The target is RNA polymerase sigma factor SigZ from Paenibacillaceae.

Target sequence: MRTQHNELFELYDQVKRFVAARVKCSTAVDDIVQNVYLKAYANLASLTDPTKIKPWVYQIARNSITDYYRLQVHKTVILDELELSVSEDSAREDFSQEVLFCMKEAIRQLPAAYHNALTLYLEGLTHKQVSESLGISLSGAKSRIQRGRERIRRKLTGCCHIEADRYGNIVDFAVKERFRRQVARE

Starting minibinder: SNEDIVLMQFIVDLTVESVLDKLSEEDRRRLLSAVSQFREAAEAGPPGDQRARELFYEILQFLQ

Structure prediction before any mutation:
């Protein structure tokens, strides 16, 4: 009788905090976490690598959060055993999607001048084409792109928290925890 | 999607800028090799997307 069951149980508070950081309604958080653990226990026997239990259960949690927002239908939990059997590759892809989501949000929150210049640049325009599109000088376009870029870089390295488990798997990517820890140390 | 690949390229570039001067020469070479492979996979279009996503994940590990 297995250390995997104990390890899964010990993760409950961490998983609940992960869901609570992404879902504002407290009753929805409880429902989502309950469904996460229902799915996890139902599928634990199909986990092929026991060192991946933490990223695996976080994957179930991410899927459950996505389902909550997309459907907002809480009646039926349809377990997708095929998705759960696609072990660590799904966890890596979802981590990459979390980073992309965080960076999209950081770009959206830029001051309008930086957002407009950086967005055109990311669409493939040269600095000159950006300057022409916005009706500003070339040096002004370069400056806005660089300043927007630098703000996003700071989000990537300074405010984003990357948490790894004892096996080196990345299991969390959150902005608030990193920022708070940095403030506390300085 | 193509928008995700473009954003990944942007994040890869930011990652390099943030860590390159902090890395040992060996890790620097490993990072730049992974970045080169990422760019090649990203430029291949949809057939390269899975490889590009795998390399993106590996490159992000250098942020630790």

Every structure here is a model, and every effect on binding is a computed estimate that has not been tested by experiment.

## D4Y and L60I

In the starting design, our incumbent, Asp4 of helix 1 lies against target Leu100 and forms a salt bridge with Lys104. Binder Leu60, in helix 3, rests on target Phe95 and Val99. Due to D4Y and L60I, the predicted interaction is severely undermined, and no reliable binding mode emerges. Tyrosine gives up the charge pair and β-branched isoleucine is less comfortable in a helix, so either could be responsible.

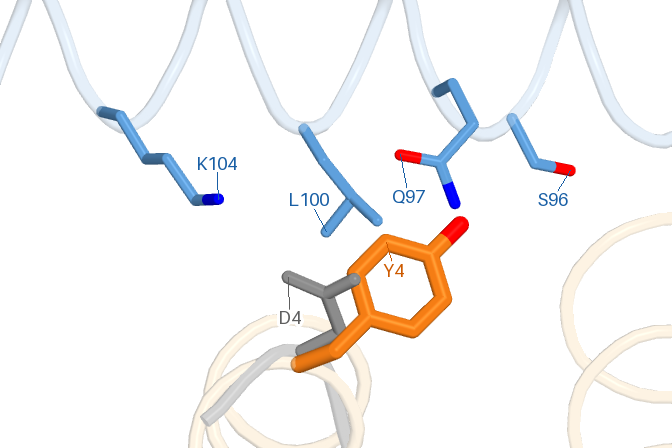
D4Y, overlaid on the incumbent's pose near Leu100 and Lys104, with the old side chain gray, the new one orange and target residues blue. Here and below, any dashes link polar atoms that lie close in one sampled model; a bond that most other predictions lack is treated as absent in the text.

## F56Q and Y57Q

These mutations replace neighboring aromatics in binder helix 3: Phe56 covers target Ser96 and Leu100, and Tyr57 meets Arg92 and Phe95. The pair weakens predicted binding. Gln56 hydrogen-bonds to target Ser96, while Gln57 bonds to the Arg92 backbone and touches Phe95 and Ser96. Binder Ile11 also picks up target Val99. The new hydrogen bonds apparently fail to repay the loss of aromatic surface.

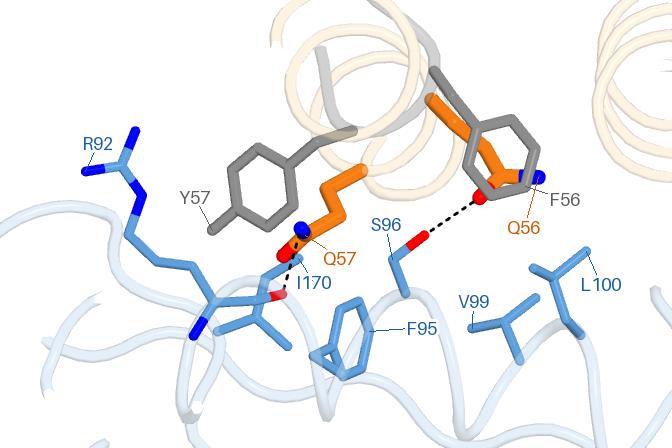
F56Q and Y57Q beside target Arg92, Phe95, Ser96 and Leu100.

## L7K and E17D

Binder Leu7 sits against target Leu100 and Lys104, and farther along helix 1, Glu17 pairs with target Arg149. The L7K and E17D changes seem to hurt badly in the model, which finds no convincing placement for the binder. Lys7 would bring a positive charge into a greasy contact beside another lysine, and the shorter Asp17 may struggle to reach the arginine.

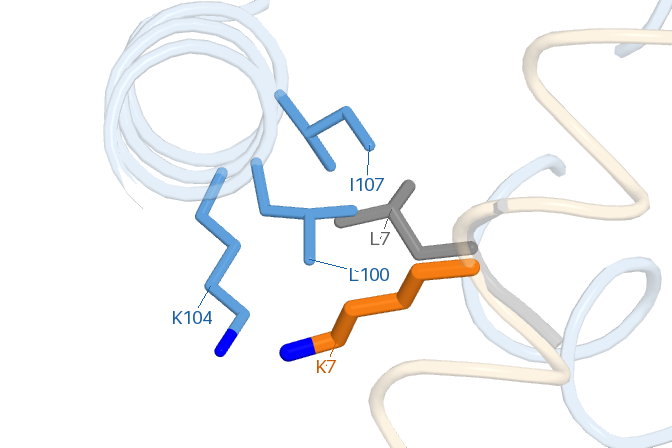
L7K, overlaid on the incumbent's pose near target Leu100, Lys104 and Ile107.

## I11L and E17Q

Here the binder exchanges Ile11, which contacts target Met103 and Leu156, and Glu17, the partner of Arg149. What I11L and E17Q do, basically, is leave predicted binding about as it was. Leu11 keeps the same neighbors, and Gln17 hydrogen-bonds to target Arg149 while leaning on Arg153. Preserving size and reach may be enough, even without the charge. With no clear gain, the incumbent stays.

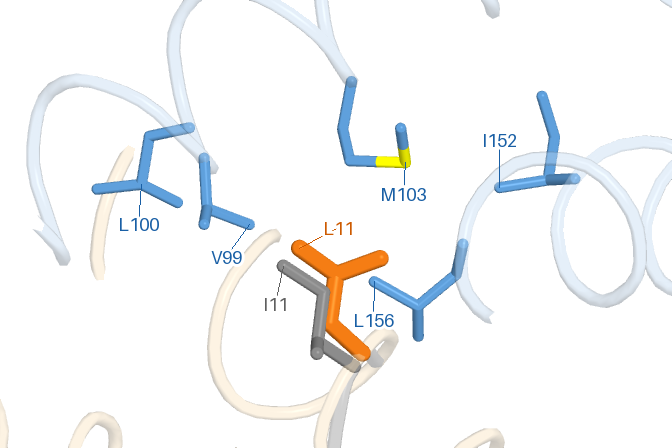
I11L among target Val99, Met103 and Leu156.

## F56K and Q61E

Binder Phe56 lies over target Ser96 and Leu100, whereas Gln61 only grazes Ile170. Due to F56K and Q61E, the modeled interaction is badly undermined, leaving no dependable complex to inspect. Both mutations put charges where the target offers hydrophobic side chains, which is the likely difficulty.

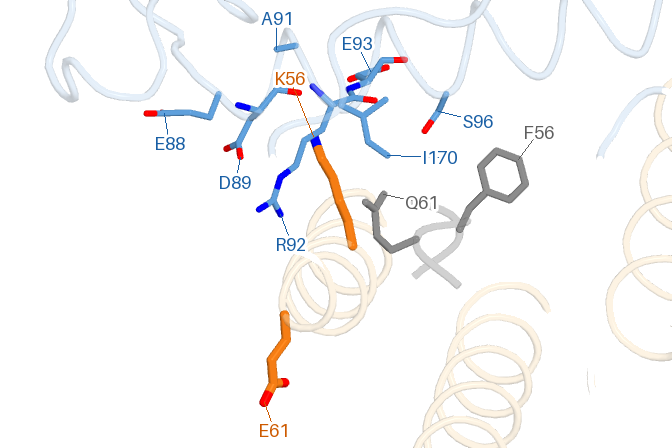
F56K and Q61E, overlaid on the incumbent's pose near target Arg92, Glu93, Ser96 and Ile170.

## L31F and Q61M

Leu31, in binder helix 2, has no consistent contact with the target, and Gln61 just brushes target Ile170. L31F with Q61M improves predicted binding, and this variant becomes the incumbent. Phe31 still makes no lasting contact, but Met61 now settles against target Phe95. A flexible, nonpolar side chain suits that aromatic surface, making methionine the more obvious explanation, although Phe31 could contribute through the binder's own fold.

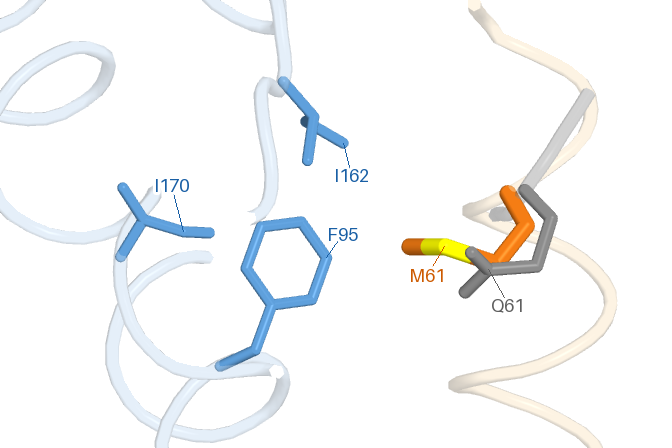
Q61M with target Phe95, Ile162 and Ile170.

## I11W and D13E

Binder Ile11 fits against target Met103 and Leu156, while Asp13 is only marginally in touch with Arg149. The I11W and D13E changes seem to hurt the predicted interaction greatly. Trp11 contacts target Val99 and Met103 but leaves Leu156, and Glu13 remains peripheral.

The rest of helix 1 is disturbed too. Binder Leu7 loses target Leu100, Leu14 loses Arg153, and the salt bridge from Glu17 to Arg149 breaks. In return, binder Asp4 hydrogen-bonds to target Gln97 and Phe10 reaches Met103. I read this as a bulky indole pushing the helix out of its seat.

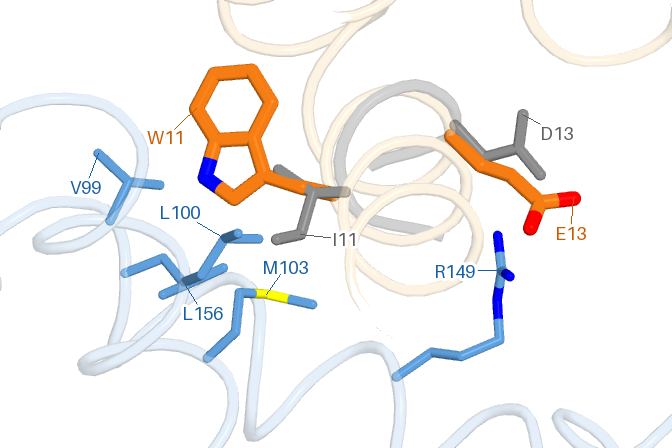
I11W and D13E with target Val99, Met103, Arg149 and Leu156.

## M8F and F56W

Binder Met8 and Phe56 approach target Leu100 from different helices, with Phe56 also touching Ser96. What M8F and F56W do, basically, is reduce predicted binding sharply, to the point that the binding mode is uncertain. Both remain hydrophobic, so crowding from two larger side chains around the same leucine is a plausible cause.

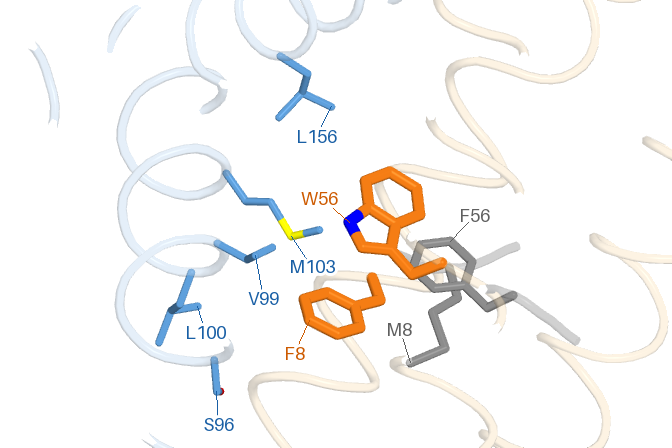
M8F and F56W around target Ser96, Val99, Leu100 and Met103.

## D4R and E17R

Binder Asp4 and Glu17 form salt bridges toward opposite ends of helix 1, with target Lys104 and Arg149 respectively. Due to D4R and E17R, the computed interaction is heavily undermined, and the binder finds no well-defined position. Each mutation would set a positive charge against another, presumably turning attraction into repulsion.

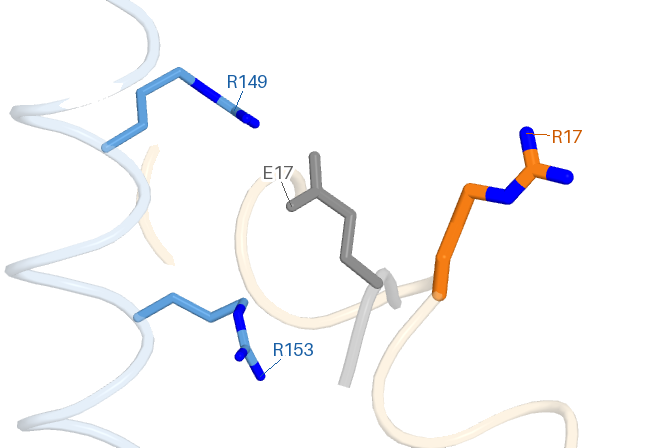
E17R, overlaid on the incumbent's pose beside target Arg149 and Arg153.

## F10R and L63V

Binder Phe10 nestles among target Leu118, Leu122, Arg149 and Ile152. Near the end of helix 3, Leu63 touches target Leu156 and Cys160. F10R with L63V greatly weakens predicted binding and yields no trustworthy arrangement. Arginine would put a charge into a largely nonpolar pocket that already has an arginine at its edge, and valine may be too short for the contacts Leu63 makes.

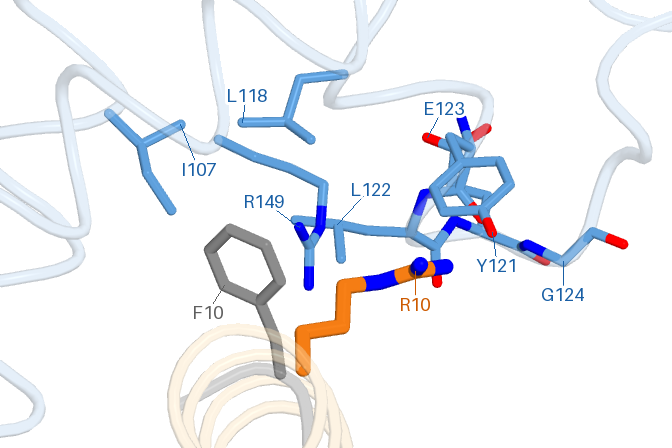
F10R, overlaid on the incumbent's pose near target Leu118, Leu122 and Arg149.

## F10L and L60Y

This variant changes binder Phe10, in the pocket around target Leu118 and Ile152, along with Leu60, which lies on Phe95 and Val99. The F10L and L60Y changes seem to hurt a great deal, with no secure binding mode predicted. Leucine may underfill the pocket, while tyrosine may be too large and polar for position 60.

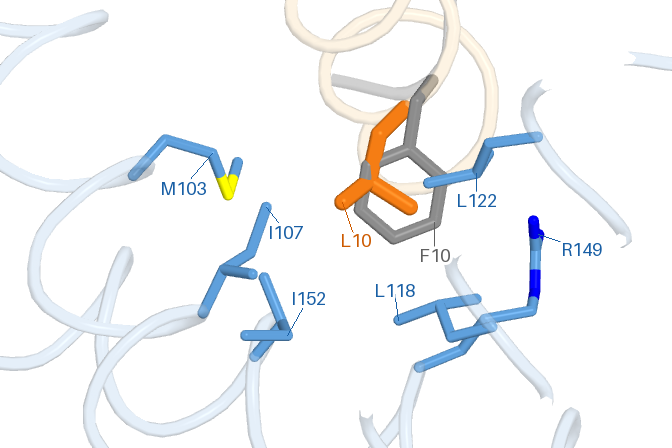
F10L with target Leu118, Leu122, Arg149 and Ile152.

## I5M and Y57F

Binder Ile5 makes no regular contact with the target, and Tyr57 lies against target Arg92 and Phe95. What I5M and Y57F do, basically, is boost predicted binding, so both join Phe31 and Met61 in a new incumbent.

Met5 stays out of the interface. Phe57 keeps the tyrosine's partners and adds target Phe173, which binder Met61 now reaches as well. Dropping the hydroxyl probably lets a hydrophobic cluster close around the two target phenylalanines, though an indirect contribution from Met5 cannot be excluded.

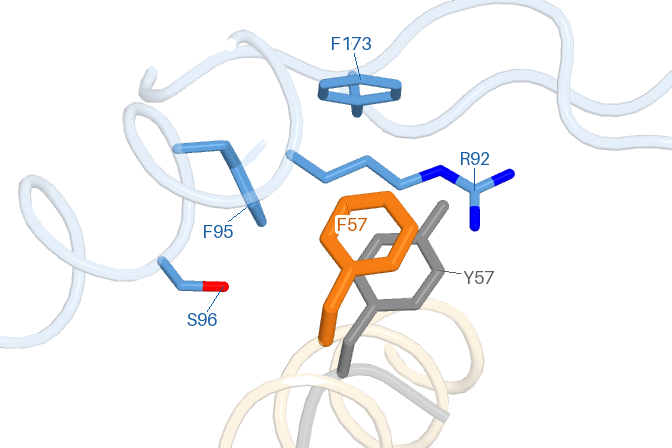
Y57F among target Arg92, Phe95, Ser96 and Phe173.

## F10M and L60I

Binder Phe10 spans target Leu118, Leu122, Arg149 and Ile152, and Leu60 contacts Phe95 and Val99. Due to F10M and L60I, the predicted interaction is strongly undermined. Met10 holds on to Leu122 alone. Ile60 keeps the leucine's partners, but binder Phe57 and Met61 both lose target Phe173.

The emptier pocket suggests that a flexible chain cannot stand in for the ring, consistent with the other replacements of Phe10. Still, both variants carrying L60I fare badly, so it may share the blame.

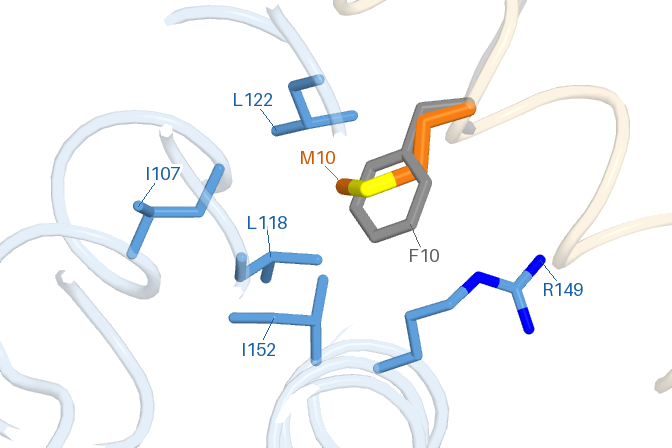
F10M with target Leu118, Leu122, Arg149 and Ile152.

## L14F and E17D

Binder Leu14 lies among target Arg149, Ile152 and Arg153, about a helical turn from Glu17 and its salt bridge to Arg149. L14F with E17D weakens modeled binding drastically, and no credible complex forms. The ring may not fit between the arginines. E17D has also now appeared in two poor variants while the longer glutamine was tolerated, hinting that reach matters at position 17.

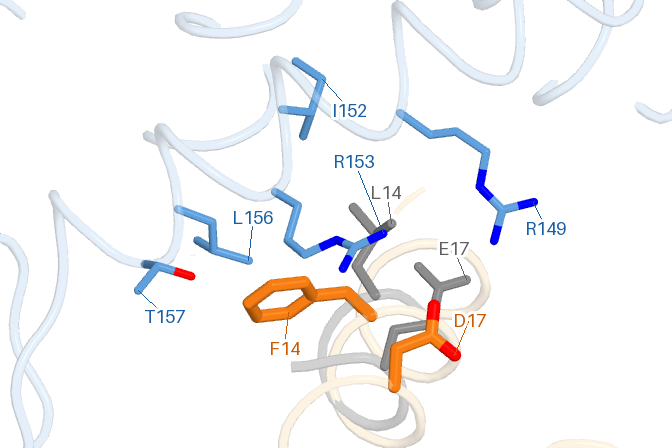
L14F and E17D near target Arg149, Ile152 and Arg153.

## L7F and I11F

On successive turns of binder helix 1, Leu7 touches target Leu100 and Lys104, and Ile11 touches Met103 and Leu156. The L7F and I11F changes seem to hurt predicted binding. Phe7 trades Leu100 for Ile107 while keeping Lys104, and Phe11 retains only Met103. Binder Phe10 also loses target Ile152, and a hydrogen bond from binder Ser18 to target Arg153 disappears. As with Trp11, extra bulk appears to keep the helix from lying snugly.

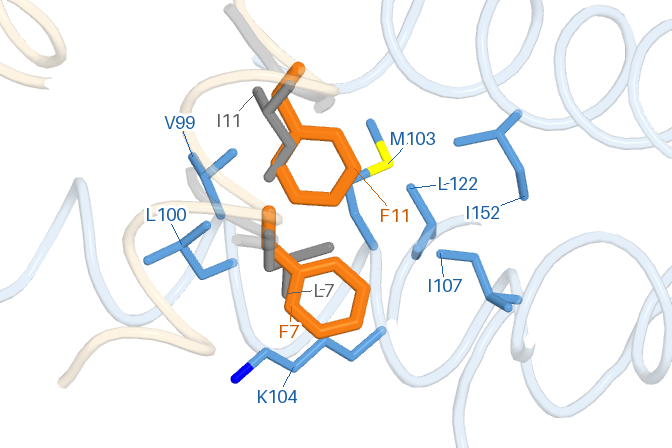
L7F and I11F with target Leu100, Met103, Lys104 and Ile107.

## F56L and F57D

Binder Phe56 covers target Ser96 and Leu100, and Phe57 engages Arg92, Phe95 and Phe173. What F56L and F57D do, basically, is cut predicted binding steeply. Leu56 preserves the old contacts, but Asp57 keeps only Arg92. Binder Met61 loses target Phe173, and Ser18 loses its bond to Arg153.

There are gains elsewhere: binder Leu7 meets target Met103, Leu14 meets Leu156, and Gln50 hydrogen-bonds to Glu93. They do not compensate, probably because a small charged residue leaves the aromatic cluster without its center.

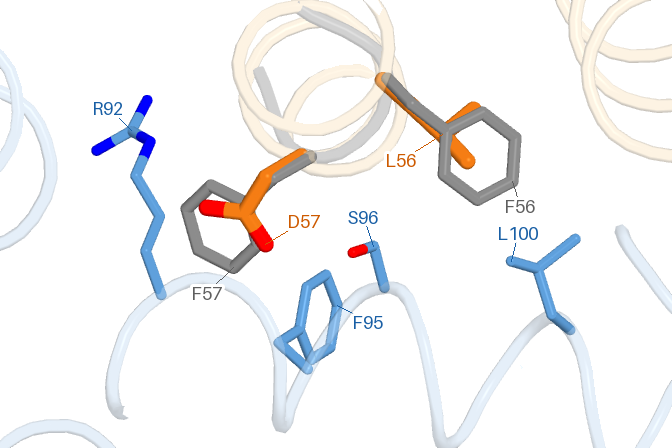
F56L and F57D near target Arg92, Phe95, Ser96 and Leu100, with the old binder overlaid on the new pose.

## V6P and F57I

Binder Val6 rests on target Leu122, and Phe57 lies against Arg92, Phe95 and Phe173. Due to V6P and F57I, the computed interaction is greatly undermined. Pro6 scarcely reaches Leu122 and may distort helix 1. Ile57 contacts target Phe95, Ser96 and Ile170, while binder Met61 loses both Phe95 and Phe173, and Asp4 gains Leu100. Hydrophobicity alone may be insufficient at position 57, though the proline clouds that reading.

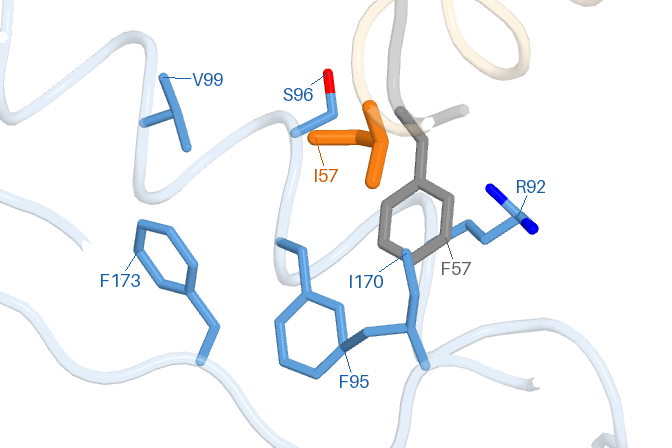
F57I with target Phe95, Ser96, Ile170 and Phe173.

## What SigZ wants from a binder

The best design carries I5M, L31F, Y57F and Q61M. It is predicted to bind far better than the start, with a confidently modeled interface.

Final sequence: SNEDMVLMQFIVDLTVESVLDKLSEEDRRRFLSAVSQFREAAEAGPPGDQRARELFFEILMFLQ

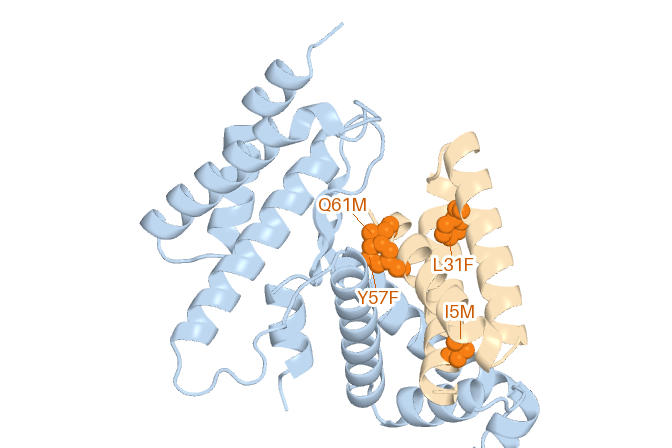
The final complex, with the target pale blue, the binder pale orange and the side chains that differ from the start as orange spheres.

Because mutations come in pairs, preferences at single positions are inferences. On binder helix 1, the predictions favor phenylalanine at 10, filling the pocket of target Leu118, Leu122, Arg149 and Ile152. Around it they favor moderate, nonaromatic hydrophobes: Val6, Leu7, Met8, Leu14 and isoleucine or leucine at 11. Polar residues frame this strip, with binder Asp4 facing target Lys104, glutamate or glutamine at 17 reaching Arg149, and Ser18 bonding to Arg153.

On helix 3, they favor Phe56 over target Leu100, Leu60 on Phe95 and Val99, and Leu63 on Leu156, with binder Arg53 pairing with target Glu93. The improvement appears to come from extending nonpolar contact at positions 57 and 61. Phenylalanine and methionine there share target Phe95 and Phe173, and in the final model Met61 also reaches Ile162 and Ile170.

The predictions argue against charges in the hydrophobic contacts, positive residues facing target Lys104 or Arg149, proline in helix 1, larger rings at binder positions 7, 8, 11, 14, 56 or 60, and giving up the aromatic side chains at 10, 56 and 57.